The target is a HEPN domain-containing protein from Streptomyces.

Target sequence: MSELRRSRDRLAGQAQAAEQAGEIPTSGLLLFYAAECGLKAELLRSVLNRNDTAGLPSDLRSHDLRRLAKALNLQNPGPGPDPLRCRRHRGGTWIECRELHEAWRYGAELRADDQKAALEALKSLLNDARKVT

Starting nanobody, numbered sequentially along the chain: QVQLQESGGGLVQAGGSLRLSCAASGTISNILFTGWYRQAPGKEREFVATINSNGVLLYADSVKGRFTISRDNAKNTVYLQMNSLKPEDTAVYYCAVTLRTPGIKTYWGQGTQVTVSS

Predicted starting complex, target first:
Amino acid sequence: MSELRRSRDRLAGQAQAAEQAGEIPTSGLLLFYAAECGLKAELLRSVLNRNDTAGLPSDLRSHDLRRLAKALNLQNPGPGPDPLRCRRHRGGTWIECRELHEAWRYGAELRADDQKAALEALKSLLNDARKVT
Amino acid sequence: QVQLQESGGGLVQAGGSLRLSCAASGTISNILFTGWYRQAPGKEREFVATINSNGVLLYADSVKGRFTISRDNAKNTVYLQMNSLKPEDTAVYYCAVTLRTPGIKTYWGQGTQVTVSS
């Protein structure tokens, strides 16, 4: 099992524990990184065909979960526009998907309903990445 | 069940161009990825370029800007246009198709030699 898959599983388990404890920003941060690790692991295995150990192409070396998912033929997780974004509690400014991990890391106050939807979208994406193999 | 036939390889001077073709035949359904990989003597086979069913293109950093992958779905054929060739591009180039099954199945062509002389 690759180091990325090991990290994916560790982070996902920690995210579950954090969610059960009501620590939503912590759970979101851990799920974001678990999904990133899972998507990158499957790209290395499935698209790059693990006969080489070369790292990801530079086009995929980002926190852009949407680009990673699209490269694996995965759809947007959920109906309507991008569910992987959250509004700030005050002012309602959107924090887009690629910046959510920083918002959670630095304690941004995000609307609870947006966070709930984002957590479910991240879990769905993580699960879909596991099914690629 | 899928057979792949590469063509278009050969000997070319540095700076030159070649166009590789990969024709697929057999049972062709549920394609996830089609792409090109290469193996130079004494090296592991490496990723060159892929195109997926959503039209997403990926290139190895060493070929980006010089190589272009394209697809003709009507002919079940994928192409690799290789421009500004360098001696380090010398390798056997393999076409591969990856299909979604309960797992993943990858079919490989026999390879075509590309030799870039300085």

All structures and binding effects described here are computed, not measured.

## Trial 1: CDR3 positions 98 and 104

Swapping the nanobody's threonine 98 to isoleucine and isoleucine 104 to leucine raises predicted affinity, and this becomes the best design so far. Position 98 only grazes the target's Ser46 either way. Ile104 rested on the target's Val132, whereas Leu104 lies against Arg45, Ser46 and Thr133. Nearby, the binder's Arg100 gains hydrogen bonds to the target backbone at Leu72 and Asn73. CDR3 may be better seated, though neither swap can take the credit alone.

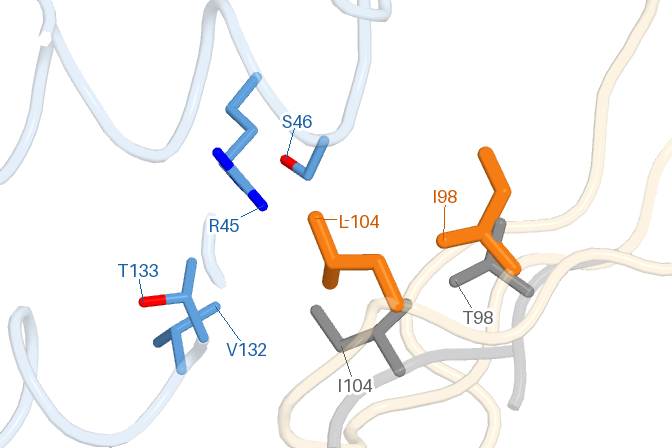
Isoleucine 104 to leucine and threonine 98 to isoleucine, with old side chains in gray, new ones in orange and the target's Arg45, Ser46, Val132 and Thr133 in blue. These views use one predicted model apiece and draw its polar contacts as dashes; the description keeps to bonds found in a majority of the models.

## Trial 2: CDR2 positions 52 and 53

With asparagine 52 to tyrosine and serine 53 to lysine, predicted affinity falls sharply. Asn52 hydrogen-bonded to the target backbone at Lys70 and Ala71, and Ser53 to the target's Asn73. The variant cannot be placed reliably on the target, perhaps because larger side chains crowd this close approach.

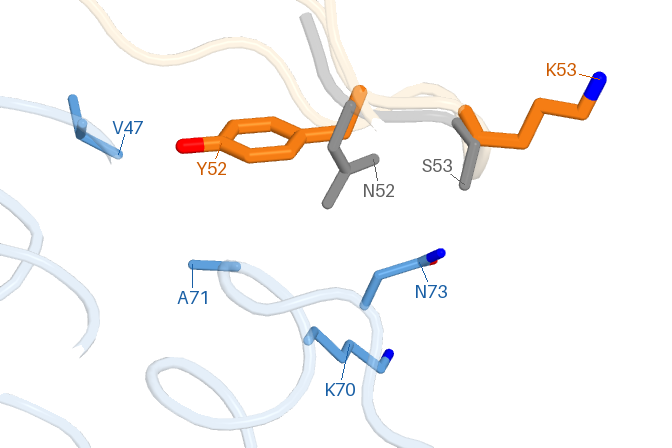
Asparagine 52 to tyrosine and serine 53 to lysine, overlaid on the earlier pose near the target's Lys70, Ala71 and Asn73.

## Trial 3: CDR3 position 100

Changing arginine 100 to valine is expected to reduce affinity greatly. Arg100 reached the target backbone at Leu72 and Asn73, and without it no dependable binding arrangement emerges. Since this is the only swap, the position clearly matters to the prediction. Short, nonpolar valine probably lacks the reach and hydrogen-bonding ability that arginine supplies.

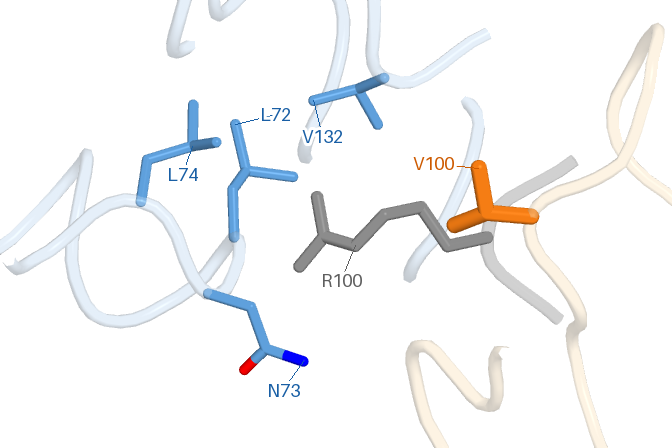
Arginine 100 to valine, with the target's Leu72, Asn73, Leu74 and Val132.

## Trial 4: CDR2 positions 53 and 58

Predicted affinity falls with serine 53 to glycine and leucine 58 to phenylalanine. Phe58 keeps leucine's contact with the target's Leu60 and adds Ala71, while Gly53 gives up the hydrogen bond to Asn73. Glycine may also loosen the loop, but the paired swaps leave the cause open.

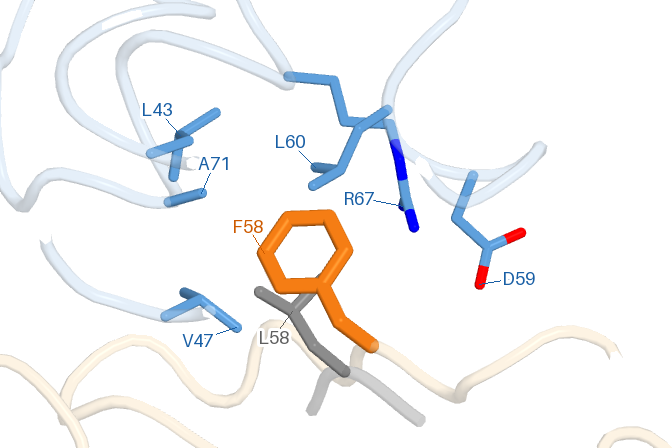
Leucine 58 to phenylalanine, with the target's Leu43, Leu60, Arg67 and Ala71.

## Trial 5: positions 32 and 104

Leucine 32 to phenylalanine in CDR1, together with leucine 104 to tryptophan in CDR3, is expected to reduce affinity. Position 32 shifts from the target's Leu72 to Asn73. Trp104 leaves Arg45 and Ser46, lying against Val132 and Thr133 and hydrogen-bonding to the Val132 backbone. The binder's Phe47 also loses touch with the target's Val47, so the rings may be displacing useful packing.

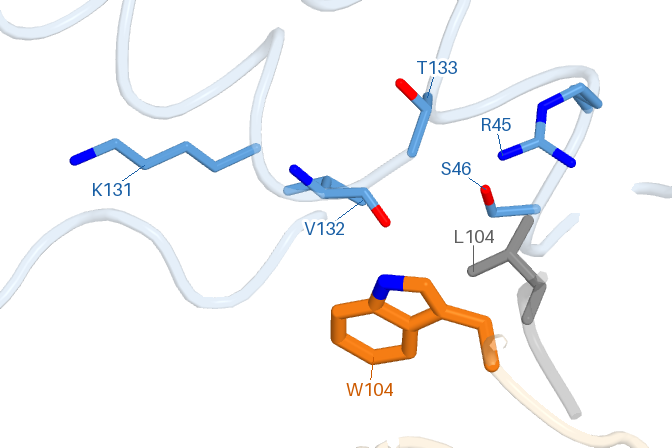
Leucine 104 to tryptophan, with the target's Arg45, Ser46, Val132 and Thr133.

## Trial 6: positions 58 and 103

Leucine 58 to arginine in CDR2 and glycine 103 to glutamine in CDR3 bring a steep fall in predicted affinity. Leu58 sat against the target's Leu60, Gly103 had no lasting contact, and the variant's placement is uncertain. Burying a charge among nonpolar residues is a plausible cost, though replacing glycine could also strain CDR3.

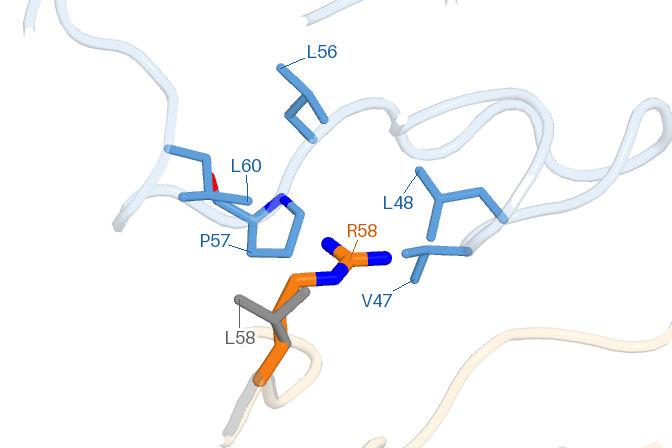
Leucine 58 to arginine, superimposed on the earlier pose beside the target's Val47, Leu48, Pro57 and Leu60.

## Trial 7: CDR2 and position 98

This trial combines threonine 50 to tyrosine, asparagine 54 to leucine, tyrosine 59 to asparagine and isoleucine 98 to tyrosine. Predicted affinity falls. Tyr50 presses on the target's Val47 and hydrogen-bonds to the Ala71 backbone. Leu54 trades a hydrogen bond to the target's Asn73 for packing against Lys70, Asn73 and Gln75, polar neighbours that may suit leucine poorly. Positions 59 and 98 remain marginal, and the binder's Phe47 again loses the target's Val47.

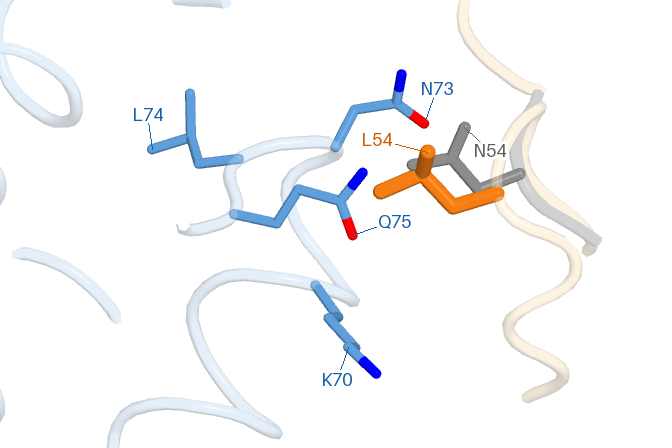
Asparagine 54 to leucine, with the target's Lys70, Asn73, Leu74 and Gln75.

## Trial 8: CDR1 position 32

Leucine 32 to tyrosine leaves predicted affinity about the same, and the swap is not kept. Tyr32 retains the packing on the target's Leu72, hydrogen-bonds to its backbone and also touches Asn73 and Val132. However, the binder's Arg100 loses its hydrogen bonds to that same stretch, so gain and loss may cancel.

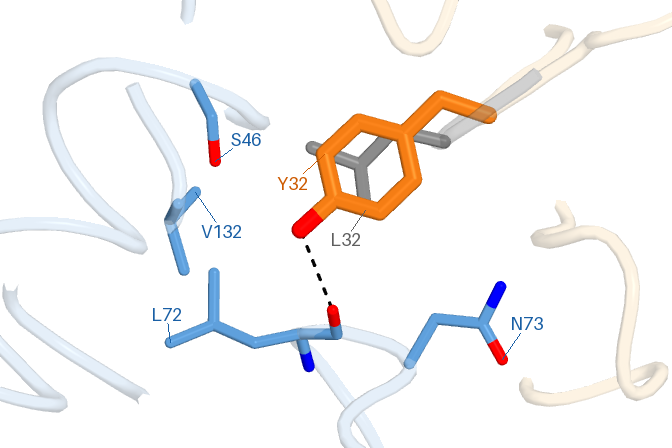
Leucine 32 to tyrosine, with the target's Ser46, Leu72, Asn73 and Val132.

## Trial 9: position 32 and CDR3

Together, leucine 32 to tyrosine, isoleucine 98 to leucine, arginine 100 to lysine and threonine 101 to proline lower predicted affinity. Tyr32 again bonds to the target's Leu72 backbone, Leu98 settles against Ser46, and Pro101 only skims Lys131 and Val132. Lys100 keeps arginine's charge but finds no stable partner. Since Tyr32 alone was neutral, suspicion falls on the CDR3 swaps.

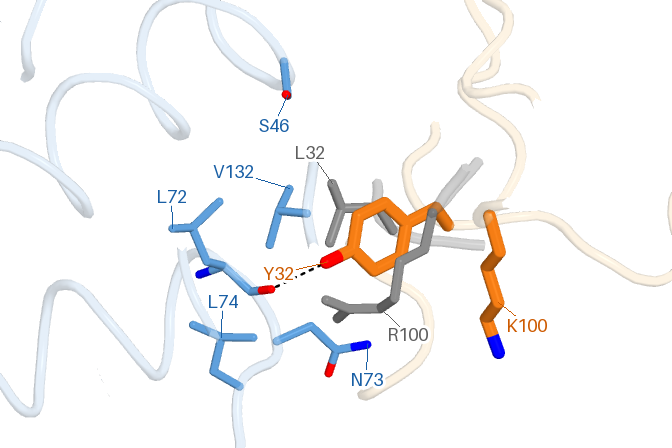
Leucine 32 to tyrosine and arginine 100 to lysine, with the target's Leu72, Asn73 and Val132.

## Trial 10: CDR1 and CDR2

Serine 29 to phenylalanine, isoleucine 31 to leucine, leucine 57 to isoleucine and leucine 58 to phenylalanine are expected to enhance affinity, making this the best design so far. Where Leu58 met the target's Leu60, Phe58 also reaches Leu43, Asp59, Arg67 and Ala71. The backbones of Ile57 and Leu31 hydrogen-bond to the target's Arg67 and Asn73 respectively, while Phe29 makes no steady contact.

The ring appears to fill a largely nonpolar patch. Yet Phe58 was also part of the loss in trial 4, so any benefit seems to depend on the accompanying swaps.

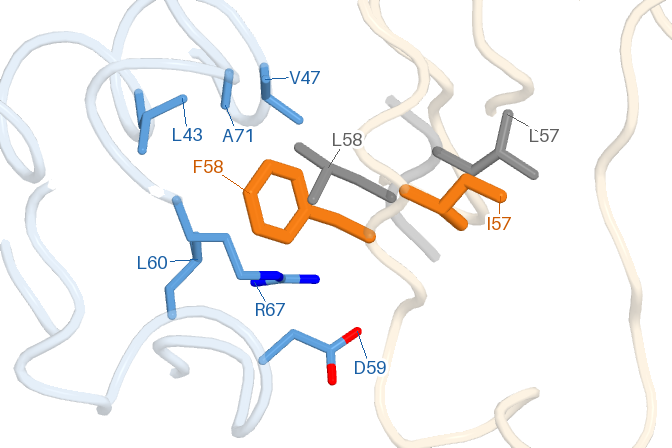
Leucine 58 to phenylalanine and leucine 57 to isoleucine, with the target's Leu43, Asp59, Leu60, Arg67 and Ala71.

## Trial 11: CDR2 position 59

Predicted affinity falls when tyrosine 59 changes to methionine. Either residue hydrogen-bonds through its backbone to the target's Asp59, so the contacts do not explain the loss. The tyrosine ring may help support the nanobody's own structure.

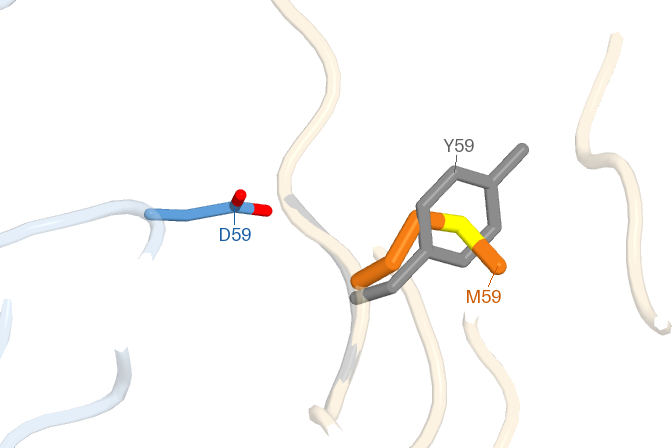
Tyrosine 59 to methionine, with the target's Asp59.

## Trial 12: positions 33 and 52

Phenylalanine 33 to arginine in CDR1 and asparagine 52 to alanine in CDR2 are expected to reduce affinity. Phe33 covered the target's Leu43, Val47 and Ala71. Arg33 keeps Val47 and bonds to the Ala71 backbone but loses Leu43, and its charge probably suits this greasy surface poorly. Ala52 only brushes Ala71, giving up asparagine's hydrogen bonds.

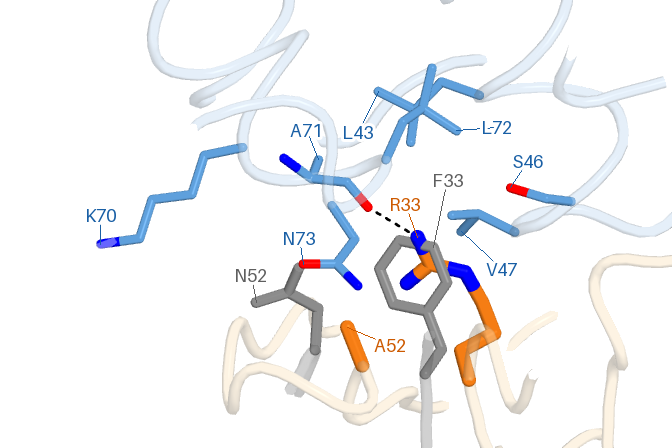
Phenylalanine 33 to arginine and asparagine 52 to alanine, with the target's Leu43, Val47, Lys70, Ala71 and Asn73.

## Trial 13: CDR2 position 57

Isoleucine 57 to valine makes little difference to predicted affinity, and Ile57 stays. The hydrogen bond to the target's Arg67 survives. It comes from the binder's backbone, which probably explains why trimming the side chain is tolerated.

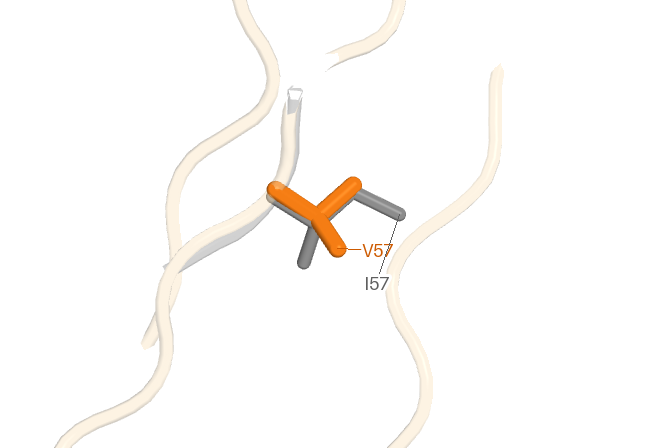
Isoleucine 57 to valine, with no target residue close enough to draw.

## Trial 14: CDR3 positions 100 and 104

With arginine 100 to isoleucine and leucine 104 to serine, predicted affinity falls a long way. In the best design so far, Arg100 lies against the target's Val132, and Leu104 against Ser46 and Thr133. The variant yields no trustworthy complex. This echoes trial 3 in placing a branched, nonpolar residue at 100, although serine also removes packing surface at 104.

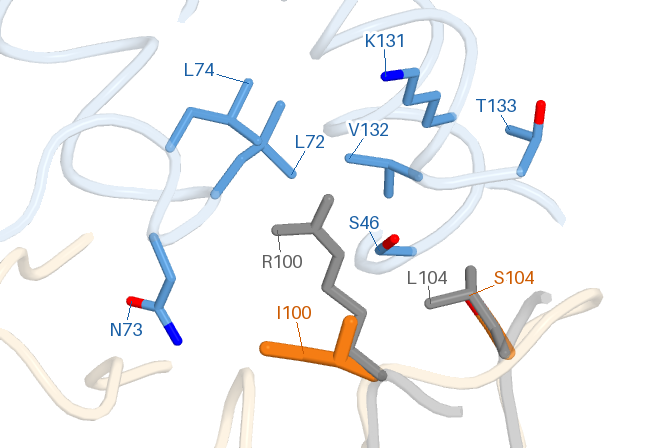
Arginine 100 to isoleucine and leucine 104 to serine, with the target's Ser46, Leu72, Val132 and Thr133.

## Trial 15: all three loops

Leucine 32 to histidine, phenylalanine 33 to leucine, valine 56 to phenylalanine and isoleucine 98 to glutamate are expected to reduce affinity severely. Leu32 and Phe33 covered the target's surface around Val47 and Leu72, Val56 nestled against Arg67, Lys70 and Ala71, and Ile98 grazed Ser46 and Val47. The variant's position is unresolved. Lost packing, crowding or a buried charge could each contribute.

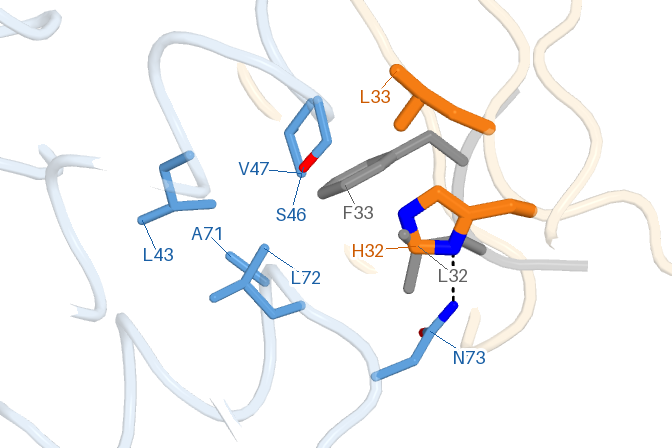
Phenylalanine 33 to leucine and leucine 32 to histidine, with the target's Leu43, Val47, Ala71, Leu72 and Asn73.

## Trial 16: CDR2 position 52

On swapping asparagine 52 to serine, predicted affinity rises, and the variant becomes the best design so far. Ser52 still rests on the target's Ala71 but drops asparagine's hydrogen bonds to Lys70, Ala71 and Asn73. The binder's Leu31, Leu32 and Ser53 also let go of Asn73, while Phe33 gains contact with the target's Leu72.

A smaller residue may let the nonpolar surfaces fit together better, outweighing the lost bonds. Alanine is small too, but its effect in trial 12 cannot be separated from that of Arg33.

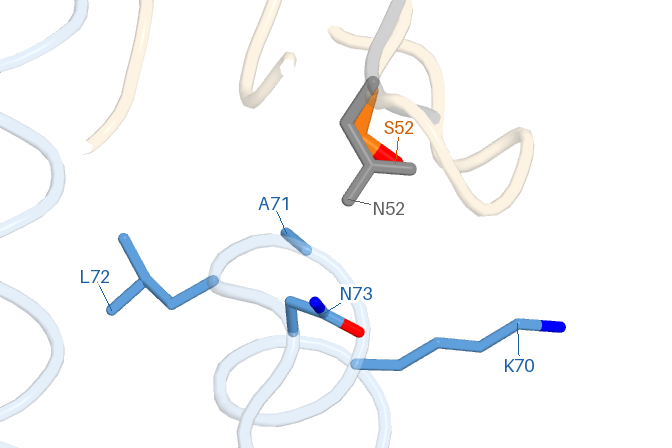
Asparagine 52 to serine, with the target's Lys70, Ala71, Leu72 and Asn73.

## Trial 17: CDR2 and CDR3

Valine 56 to isoleucine, tyrosine 59 to leucine, isoleucine 98 to valine and glycine 103 to leucine cause a large fall in predicted affinity. The swapped positions keep similar contacts, with Val98 resting more firmly on the target's Ser46. Elsewhere, the binder's Phe33, Asp61 and Lys64 lose packing against the target's Leu72, Pro57 and Asp59 respectively. These shifts hardly explain so large a drop, though replacing Tyr59 was already unfavorable in trial 11.

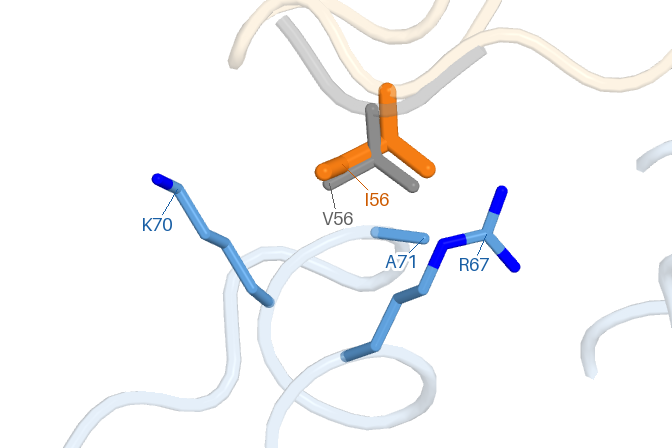
Valine 56 to isoleucine, with the target's Arg67, Lys70 and Ala71.

## The resulting design

The best design overall comes from trial 16. It carries Ile98 and Leu104 from trial 1, Phe29, Leu31, Ile57 and Phe58 from trial 10, and Ser52. Its predicted affinity is far higher than that of the starting nanobody, and its modelled interface is moderately confident.

Final sequence: QVQLQESGGGLVQAGGSLRLSCAASGTIFNLLFTGWYRQAPGKEREFVATISSNGVIFYADSVKGRFTISRDNAKNTVYLQMNSLKPEDTAVYYCAVILRTPGLKTYWGQGTQVTVSS

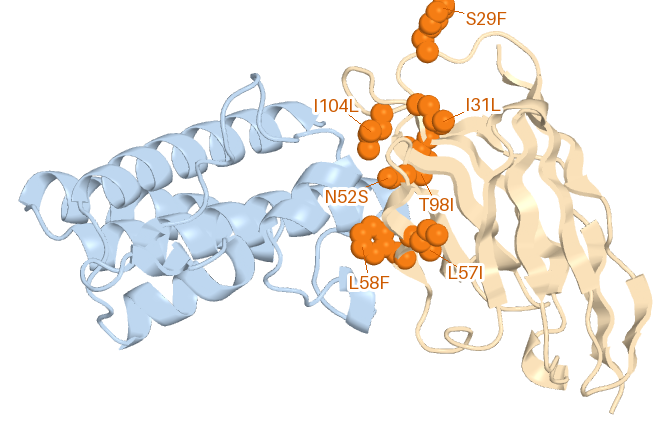
The final complex, with the target in pale blue, the binder in pale orange and side chains that differ from the start as orange spheres.

## What this target wants

The predictions favor nonpolar coverage of the target's helical surface at Leu43, Val47, Leu60, Ala71 and Leu72. The binder supplies it with aromatic rings at 33, 47 and 58, supported by Leu32 and a compact Val56. Position 52 does best with a small serine, and Leu104 extends the packing to the target's Arg45, Ser46 and Thr133.

Polar contacts border this core. The binder's Tyr37 bonds to the target's Val47 backbone, Asn54 to Lys70 and Asn73, and Asp61 to Ser58, while Lys64 forms a salt bridge with Asp59. The predictions also favor keeping the binder's Arg100 and Tyr59, since replacing either one alone lowers predicted affinity, even though their side chains have no prominent contact in the final model.

They argue against branched, nonpolar residues at 100. More tentatively, because these swaps came in combinations, they disfavor charge at 33 or 58, bulk at 52 or 56, and replacing Gly103. Extra hydrogen bonds or contacts are no guarantee of higher predicted affinity, so judge each swap by what happens across the whole interface.